Sixteen Steps of Substitution on a Nanobody Against a Moorena Acyltransferase

Target, an acyltransferase from unclassified Moorena, possibly one domain of the full protein: MRCTRCHIQTHPGSSITIGNGTRIHTRSEVKGDVAIGNSVCCAANVFISSGRHMYDYVPELTINEQDQKYLEDHGKNYSNPIVISDNCWLGINVVVTEGITIGSGCVIGANTVATKNIPPYSVAGGVPAKVLKKRLP
Binder, a nanobody, as it starts: EVQLVESGGGLVQTGDSLRLSCAASGSTDDINYMAWFRQAPGKQRELVARVLVNGNTRYADFAKVRFTISRDTAKQTVYLQMSSLRPEDTAVYYCAVGIDRRIYWGQGTQVTVSS

Residues are numbered sequentially along each chain shown, not by an antibody scheme. Structures and outcomes alike are computed, not measured: each effect comes from comparing how a structure prediction model rates the interface before and after a change. Whether any of these designs really binds is unknown.

What does the nanobody face? The target's site mixes several surfaces. Ala35, Pro81, Val83 and Ile100 offer greasy contact. Asp33, Glu72, Asp73 and Glu98 carry negative charge, Lys116 a positive one. Thr17, Asn80, Thr97, Thr101 and Asn117 are polar, and exposed backbone at Gly13, Gly99 and nearby residues can hydrogen bond. The binder meets this with its three CDR loops and one framework residue, Gln44. Each step below is tried on the incumbent, the best design so far, which at first is the starting nanobody.

Problem: Val53 sits in CDR2. What happens on Val53→Phe, which swaps a small greasy side chain for a large aromatic one?
Solution: Computed binding goes down, and the incumbent stays. Val53 packs against the target's Val83 and Thr101, while the model finds no dependable placement for Phe53. The likely reason is size: the ring may be too bulky for the space Val fills.

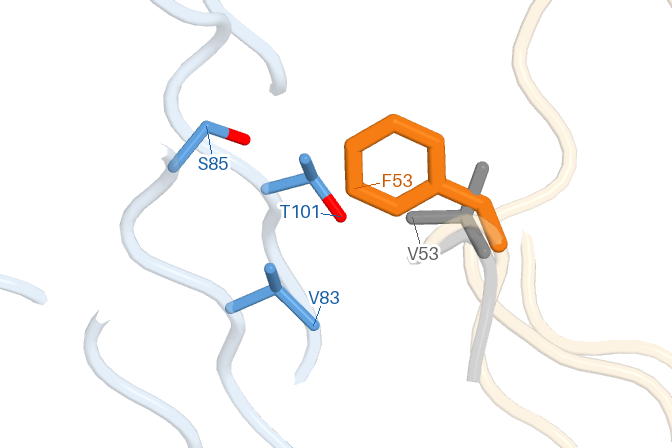
Val53→Phe in the binder, with the old side chain in gray, the new one in orange and the target's Val83, Ser85 and Thr101 in blue. Here and below, any dashes link polar atoms that lie close in one sampled model; the description keeps to bonds found in a majority of the models.

Problem: Two neighbours in CDR3 change together, Asp100→Asn/Arg101→Lys. One substitution removes a negative charge; the other keeps a positive charge on a different side chain. Which way does the prediction move?
Solution: The pair outperforms the incumbent in silico, so both substitutions are carried forward. Asn100 keeps what Asp100 had, packing on the target's Lys116 and Asn117 and a hydrogen bond to the backbone of Asn117. Lys101 keeps the salt bridge with Glu98 and adds hydrogen bonds to Thr97 and to the backbone of Glu98. Those added bonds may help, but the two changes came together and neither can be given the credit.

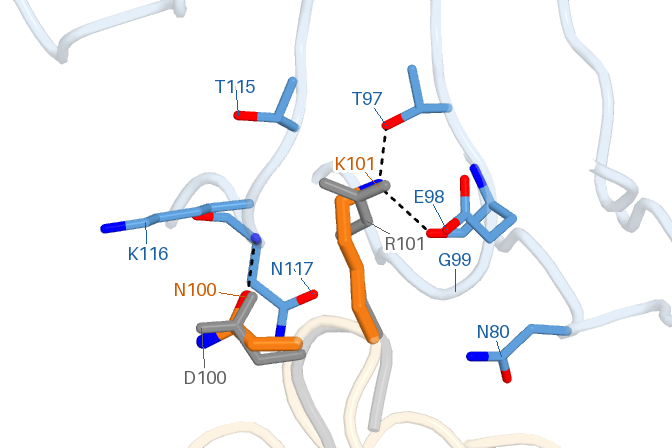
Asp100→Asn/Arg101→Lys in the binder, near the target's Asn80, Thr97, Glu98, Gly99, Thr115, Lys116 and Asn117.

Problem: Asp30 in CDR1 is next. What does Asp30→Pro do, given that proline has no backbone NH to offer?
Solution: Computed binding holds level, and the incumbent stays. The backbone of Asp30 hydrogen bonds to the target's Asn117; Pro30 only grazes that residue. Asn32 also loses its packing on Ile100 and its hydrogen bond to Thr101, while Lys101 and Ile103 pick up contacts. Perhaps these gains offset the losses.

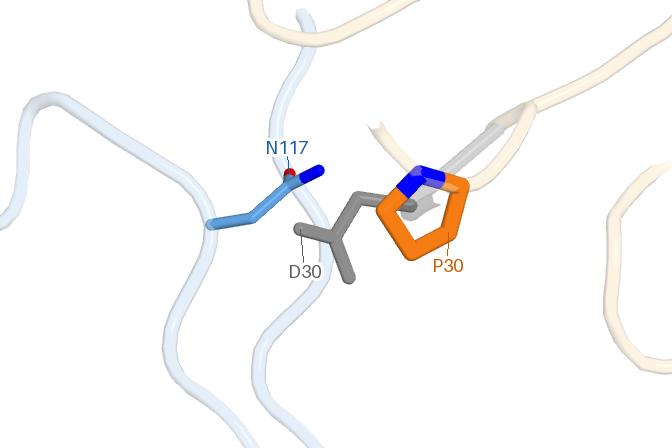
Asp30→Pro in the binder, beside the target's Asn117.

Problem: Tyr33, also in CDR1, is both aromatic and polar at its tip. How does Tyr33→Ile fare, greasy but neither of those things?
Solution: The modelled interaction gets weaker, and Tyr33 stays. Tyr33 hydrogen bonds to the target's Asn80 and packs on Pro81; Ile33 keeps only the packing. Nearby, Asn32 loses its bond to the backbone of Gly99, and Lys101 its backbone bond to Asn80. The loss of the aromatic ring is a plausible cause, though the hydroxyl goes too and this step cannot separate them.

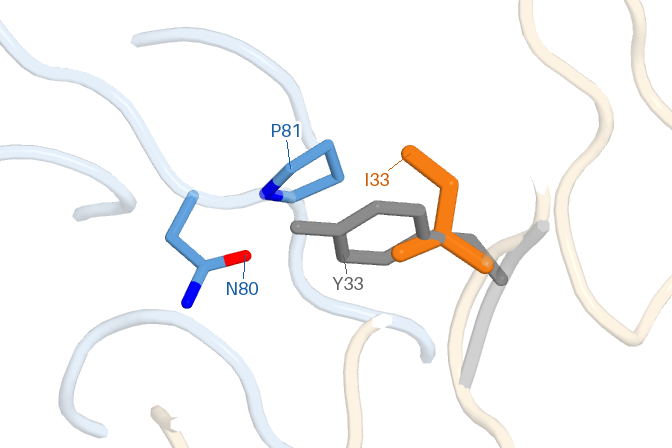
Tyr33→Ile in the binder, near the target's Asn80 and Pro81.

Problem: Asn56 lies in CDR2, toward the edge of the interface. What does Asn56→Leu change, trading a polar side chain for a greasy one?
Solution: This step beats the incumbent in silico, and Leu56 is carried forward. The contacts explain little of it: Asn56 only grazes the target's Thr17, and Leu56 touches Thr17 and Ala35 just as lightly. A greasy side chain may simply suit the neighbourhood of Ala35 better than a polar one.

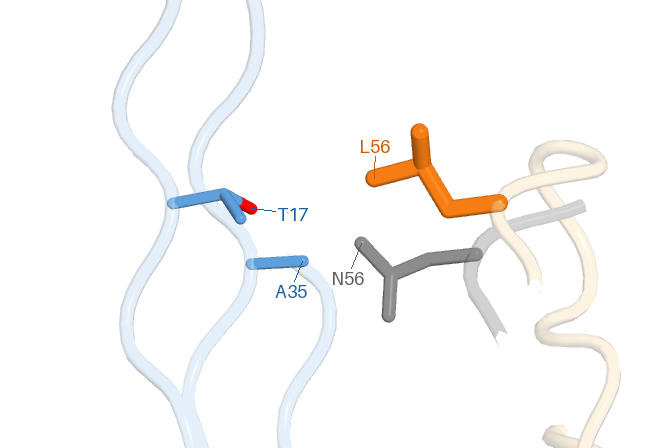
Asn56→Leu in the binder, near the target's Thr17 and Ala35.

Problem: Now one substitution in CDR2 joins one in CDR3, Asn54→Arg/Asn100→Ser. The first adds length and charge, the second shortens a polar side chain. Where does that leave the design?
Solution: Computed binding falls sharply, and both are dropped. In the incumbent, Asn54 packs on the target's Val83, while Asn100 packs on Asn117 and hydrogen bonds to its backbone. The model places neither new residue with confidence. A long, charged Arg is a poor match for greasy Val83, but the blame cannot be divided between the two changes.

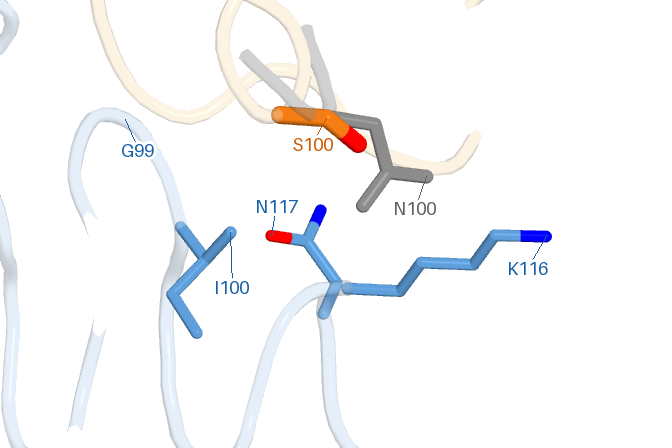
Asn100→Ser in the binder, laid onto the earlier design's pose, near the target's Gly99, Ile100, Lys116 and Asn117.

Problem: Arg58 in CDR2 is positively charged. Does Arg58→Lys, which keeps the charge, matter?
Solution: The prediction barely moves, and Arg58 stays. Both side chains form a salt bridge with the target's Asp33 and a hydrogen bond to the backbone of Gly13. The retained positive charge probably accounts for the tie.

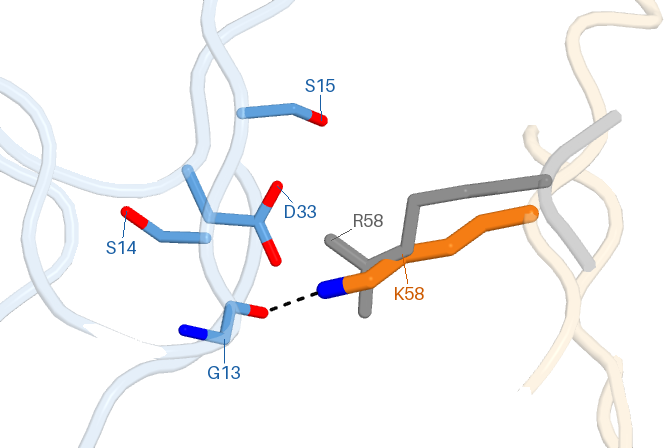
Arg58→Lys in the binder, near the target's Gly13, Ser14, Ser15 and Asp33.

Problem: Consider Leu56→Phe/Asn100→Leu, a larger greasy group in CDR2 and a greasy group replacing a polar one in CDR3. What is the combined effect?
Solution: The pair underperforms the incumbent by a wide margin in silico, and neither is kept. Phe56 actually packs on the target's Thr17, which Leu56 only grazes. Leu100, however, loses the hydrogen bond to the backbone of Asn117 and merely brushes Asn80, Gly99 and Asn117. Tyr33 and Lys101 lose hydrogen bonds as well. Swapping a polar side chain for a greasy one at 100 is a likely contributor, though the step does not isolate it.

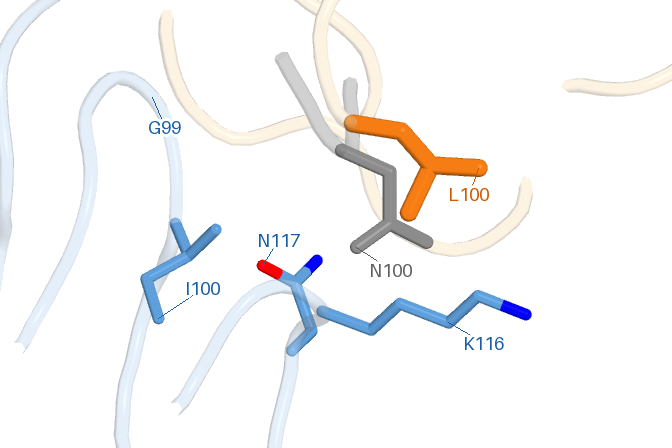
Asn100→Leu in the binder, near the target's Gly99, Ile100, Lys116 and Asn117.

Problem: Back to position 53, this time with Val53→Gly, which removes the side chain altogether. What follows?
Solution: The modelled interaction weakens, and Val53 stays. Val53 packs on the target's Val83; Gly53 holds no steady contact with the target. With no side chain, the greasy contact is gone, which probably explains the drop.

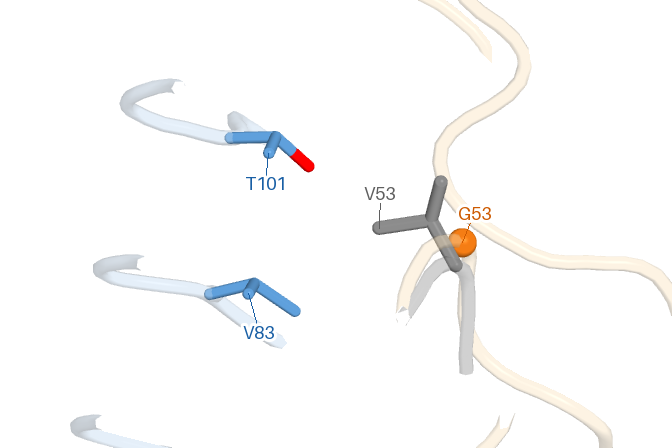
Val53→Gly in the binder, near the target's Val83 and Thr101.

Problem: Asn32 sits in CDR1, amid polar and greasy target residues. What does Asn32→Phe do there?
Solution: Computed binding drops steeply, and Asn32 stays. It packs on the target's Ile100 and hydrogen bonds to Thr101, Asn117 and the backbone of Gly99, whereas Phe32 has no placement the model trusts. Phe is much bulkier and its side chain cannot hydrogen bond; bulk may be the greater problem, but this step alone does not show it.

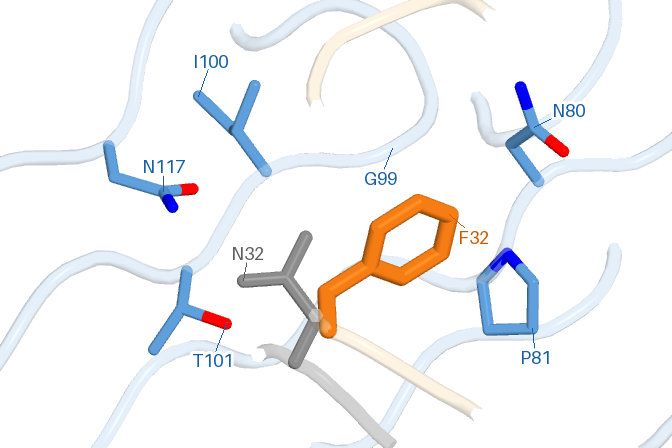
Asn32→Phe in the binder, near the target's Asn80, Pro81, Gly99, Ile100, Thr101 and Asn117.

Problem: What if position 32 loses its side chain while position 100 gains a longer polar one, as in Asn32→Gly/Asn100→Gln?
Solution: The design comes out even with the incumbent, which stays. Gly32 only grazes the target's Thr101, giving up all of Asn32's hydrogen bonds. Gln100 keeps the packing on Asn117 and the bond to its backbone, and its own backbone now bonds to Asn80. Asp30 and Arg50 gain hydrogen bonds, while Tyr33 and Lys101 lose some. Gains may balance losses; at least in this pairing, Asn32's bonds are not indispensable.

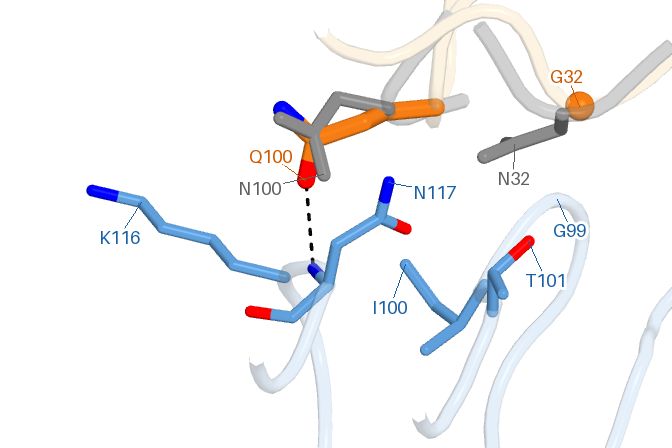
Asn32→Gly/Asn100→Gln in the binder, near the target's Gly99, Ile100, Thr101, Lys116 and Asn117.

Problem: Position 30 returns with Asp30→Met, a long greasy side chain in place of a charged one. How does it compare?
Solution: Computed binding goes up, and Met30 is carried forward. Asp30 offers only a backbone hydrogen bond to the target's Asn117. Met30 keeps that bond and packs on Thr101, Asn117, Ile118 and Pro119. This comes despite lost contacts at Asn32 and Tyr33, including Tyr33's hydrogen bond to Asn80. The new greasy packing is the likely reason.

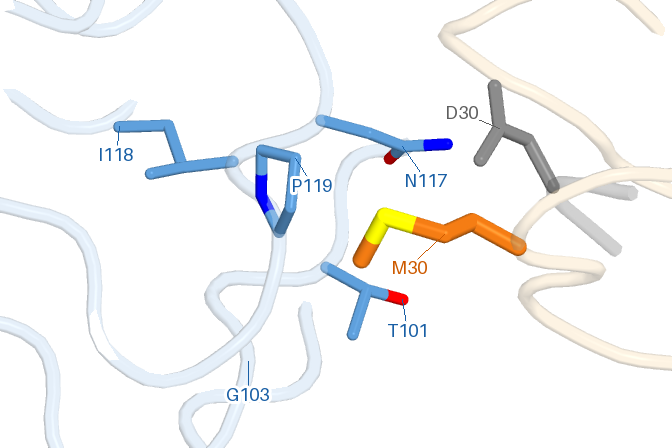
Asp30→Met in the binder, near the target's Thr101, Gly103, Asn117, Ile118 and Pro119.

Problem: Take Asn32→Asp/Arg58→Gln. One substitution adds a negative charge in CDR1, the other removes a positive charge in CDR2. What is the result?
Solution: The pair falls far behind the incumbent in silico, and both are dropped. Asn32 now hydrogen bonds to the target's Thr101 and the backbone of Ile100. Arg58 packs on Ser14, bonds to the backbone of Gly13 and forms a salt bridge with Asp33. Neither replacement is placed confidently. Neutral Gln cannot form that salt bridge, a probable cost, but the share owed to each change is unknown.

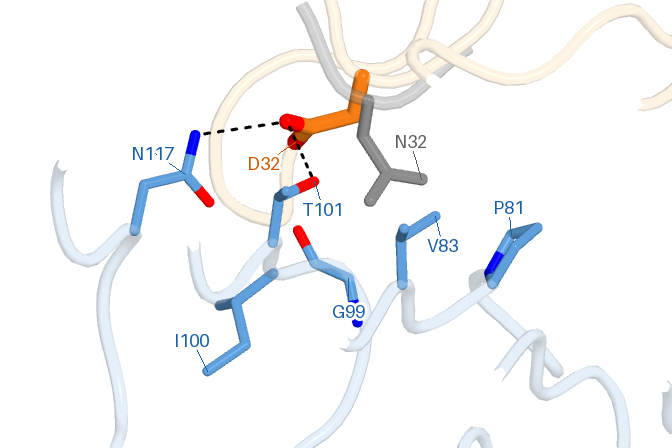
Asn32→Asp in the binder, near the target's Pro81, Val83, Gly99, Ile100, Thr101 and Asn117.

Problem: Next comes Tyr33→Arg/Asn100→Ser, a charged side chain for an aromatic one in CDR1 and a shorter polar one in CDR3. Which way does it go?
Solution: The modelled interaction becomes much weaker, and the incumbent stands. Tyr33 packs on the target's Pro81; Asn100 packs on Lys116 and Asn117 and bonds to the backbone of Asn117. The model has no reliable position for either new residue. Losing the aromatic ring beside Pro81 may hurt, but the changes are not separated.

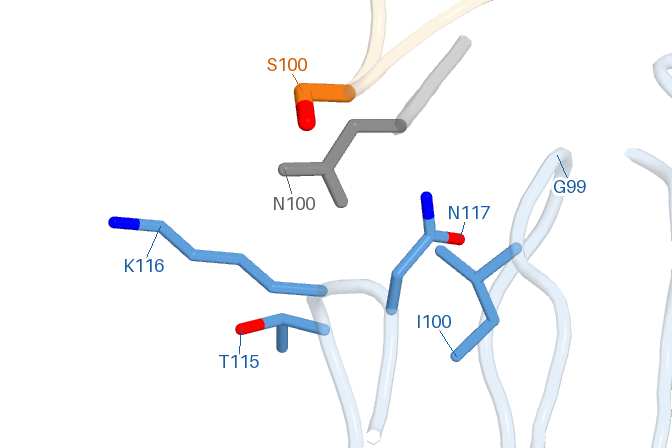
Asn100→Ser in the binder, laid onto the earlier design's pose, near the target's Gly99, Ile100, Thr115, Lys116 and Asn117.

Problem: Does the hydroxyl of Tyr33 matter? Tyr33→Phe removes it and keeps the ring.
Solution: Computed binding is essentially unchanged, and Tyr33 stays. Both side chains pack on the target's Pro81, and in this incumbent Tyr33 has no hydrogen bond to lose. The shared aromatic ring is probably what counts.

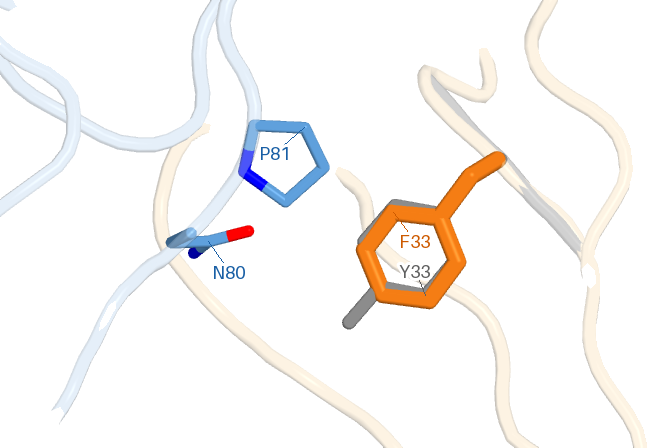
Tyr33→Phe in the binder, near the target's Asn80 and Pro81.

Problem: Finally for CDR2 and CDR3 together, what does Asn54→Ser/Ile103→Pro do, one a smaller polar side chain and the other a rigid one?
Solution: The two designs rate about equally, and the incumbent stays. Ser54 brushes the target's Ala35 and Val83 as lightly as Asn54 does. Ile103 touches Tyr78 and Asn80 only faintly, and Pro103 has no steady contact. With so little contact at stake, a small effect is unsurprising.

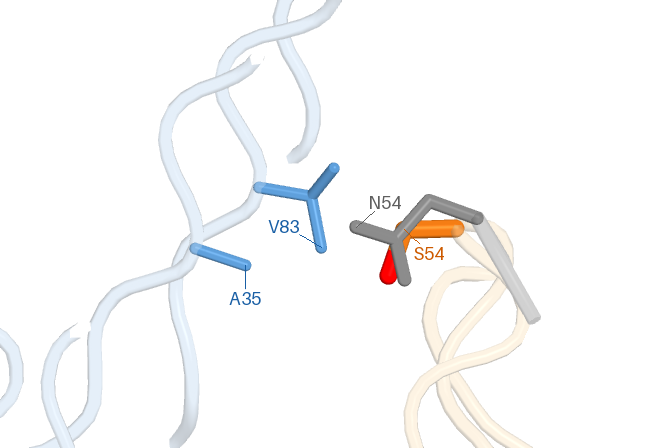
Asn54→Ser in the binder, near the target's Ala35 and Val83.

The overall best is therefore the design carrying Asp30→Met, Asn56→Leu, Asp100→Asn and Arg101→Lys, predicted to be far better than the start, with a confidently modelled interface: EVQLVESGGGLVQTGDSLRLSCAASGSTDMINYMAWFRQAPGKQRELVARVLVNGLTRYADFAKVRFTISRDTAKQTVYLQMSSLRPEDTAVYYCAVGINKRIYWGQGTQVTVSS

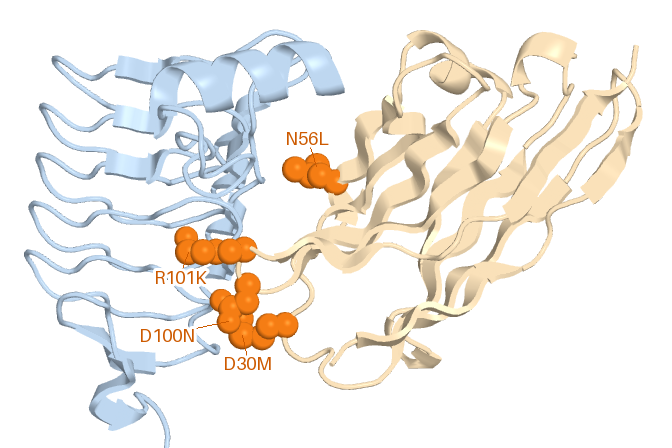
The whole final complex, with the target in pale blue, the binder in pale orange and the side chains that differ from the start as orange spheres.

What does this target want from a binder? The predictions favor a greasy, flexible side chain at 30, where Met reaches Thr101, Ile118 and Pro119. They favor an aromatic ring at 33 against Pro81, with or without the hydroxyl. At 53 they favor a mid-sized greasy residue facing Val83, since Phe and Gly both lose ground. Leu suits 56 better than Asn does, for reasons the contacts leave mostly open.

Charge matters in places. A positive residue at 58 pairs with Asp33, and Lys serves as well as Arg. Lys at 101 meets Glu98, and Asn at 100 holds the backbone of Asn117; these two arrived together, so their separate worth is unknown. Gln at 100 appears tolerable, though it was tried only alongside Gly32.

What should be avoided? Phe at 32 is strongly disfavored, while Gly there is tolerated in its one pairing. Asp at 32, Arg at 33 or 54, Ser or Leu at 100, Phe at 56 and Gln at 58 appear only in pairs that fall far behind, so each is a caution and not a verdict. Positions 54 and 103 touch the target lightly, and the joint change to Ser and Pro costs little.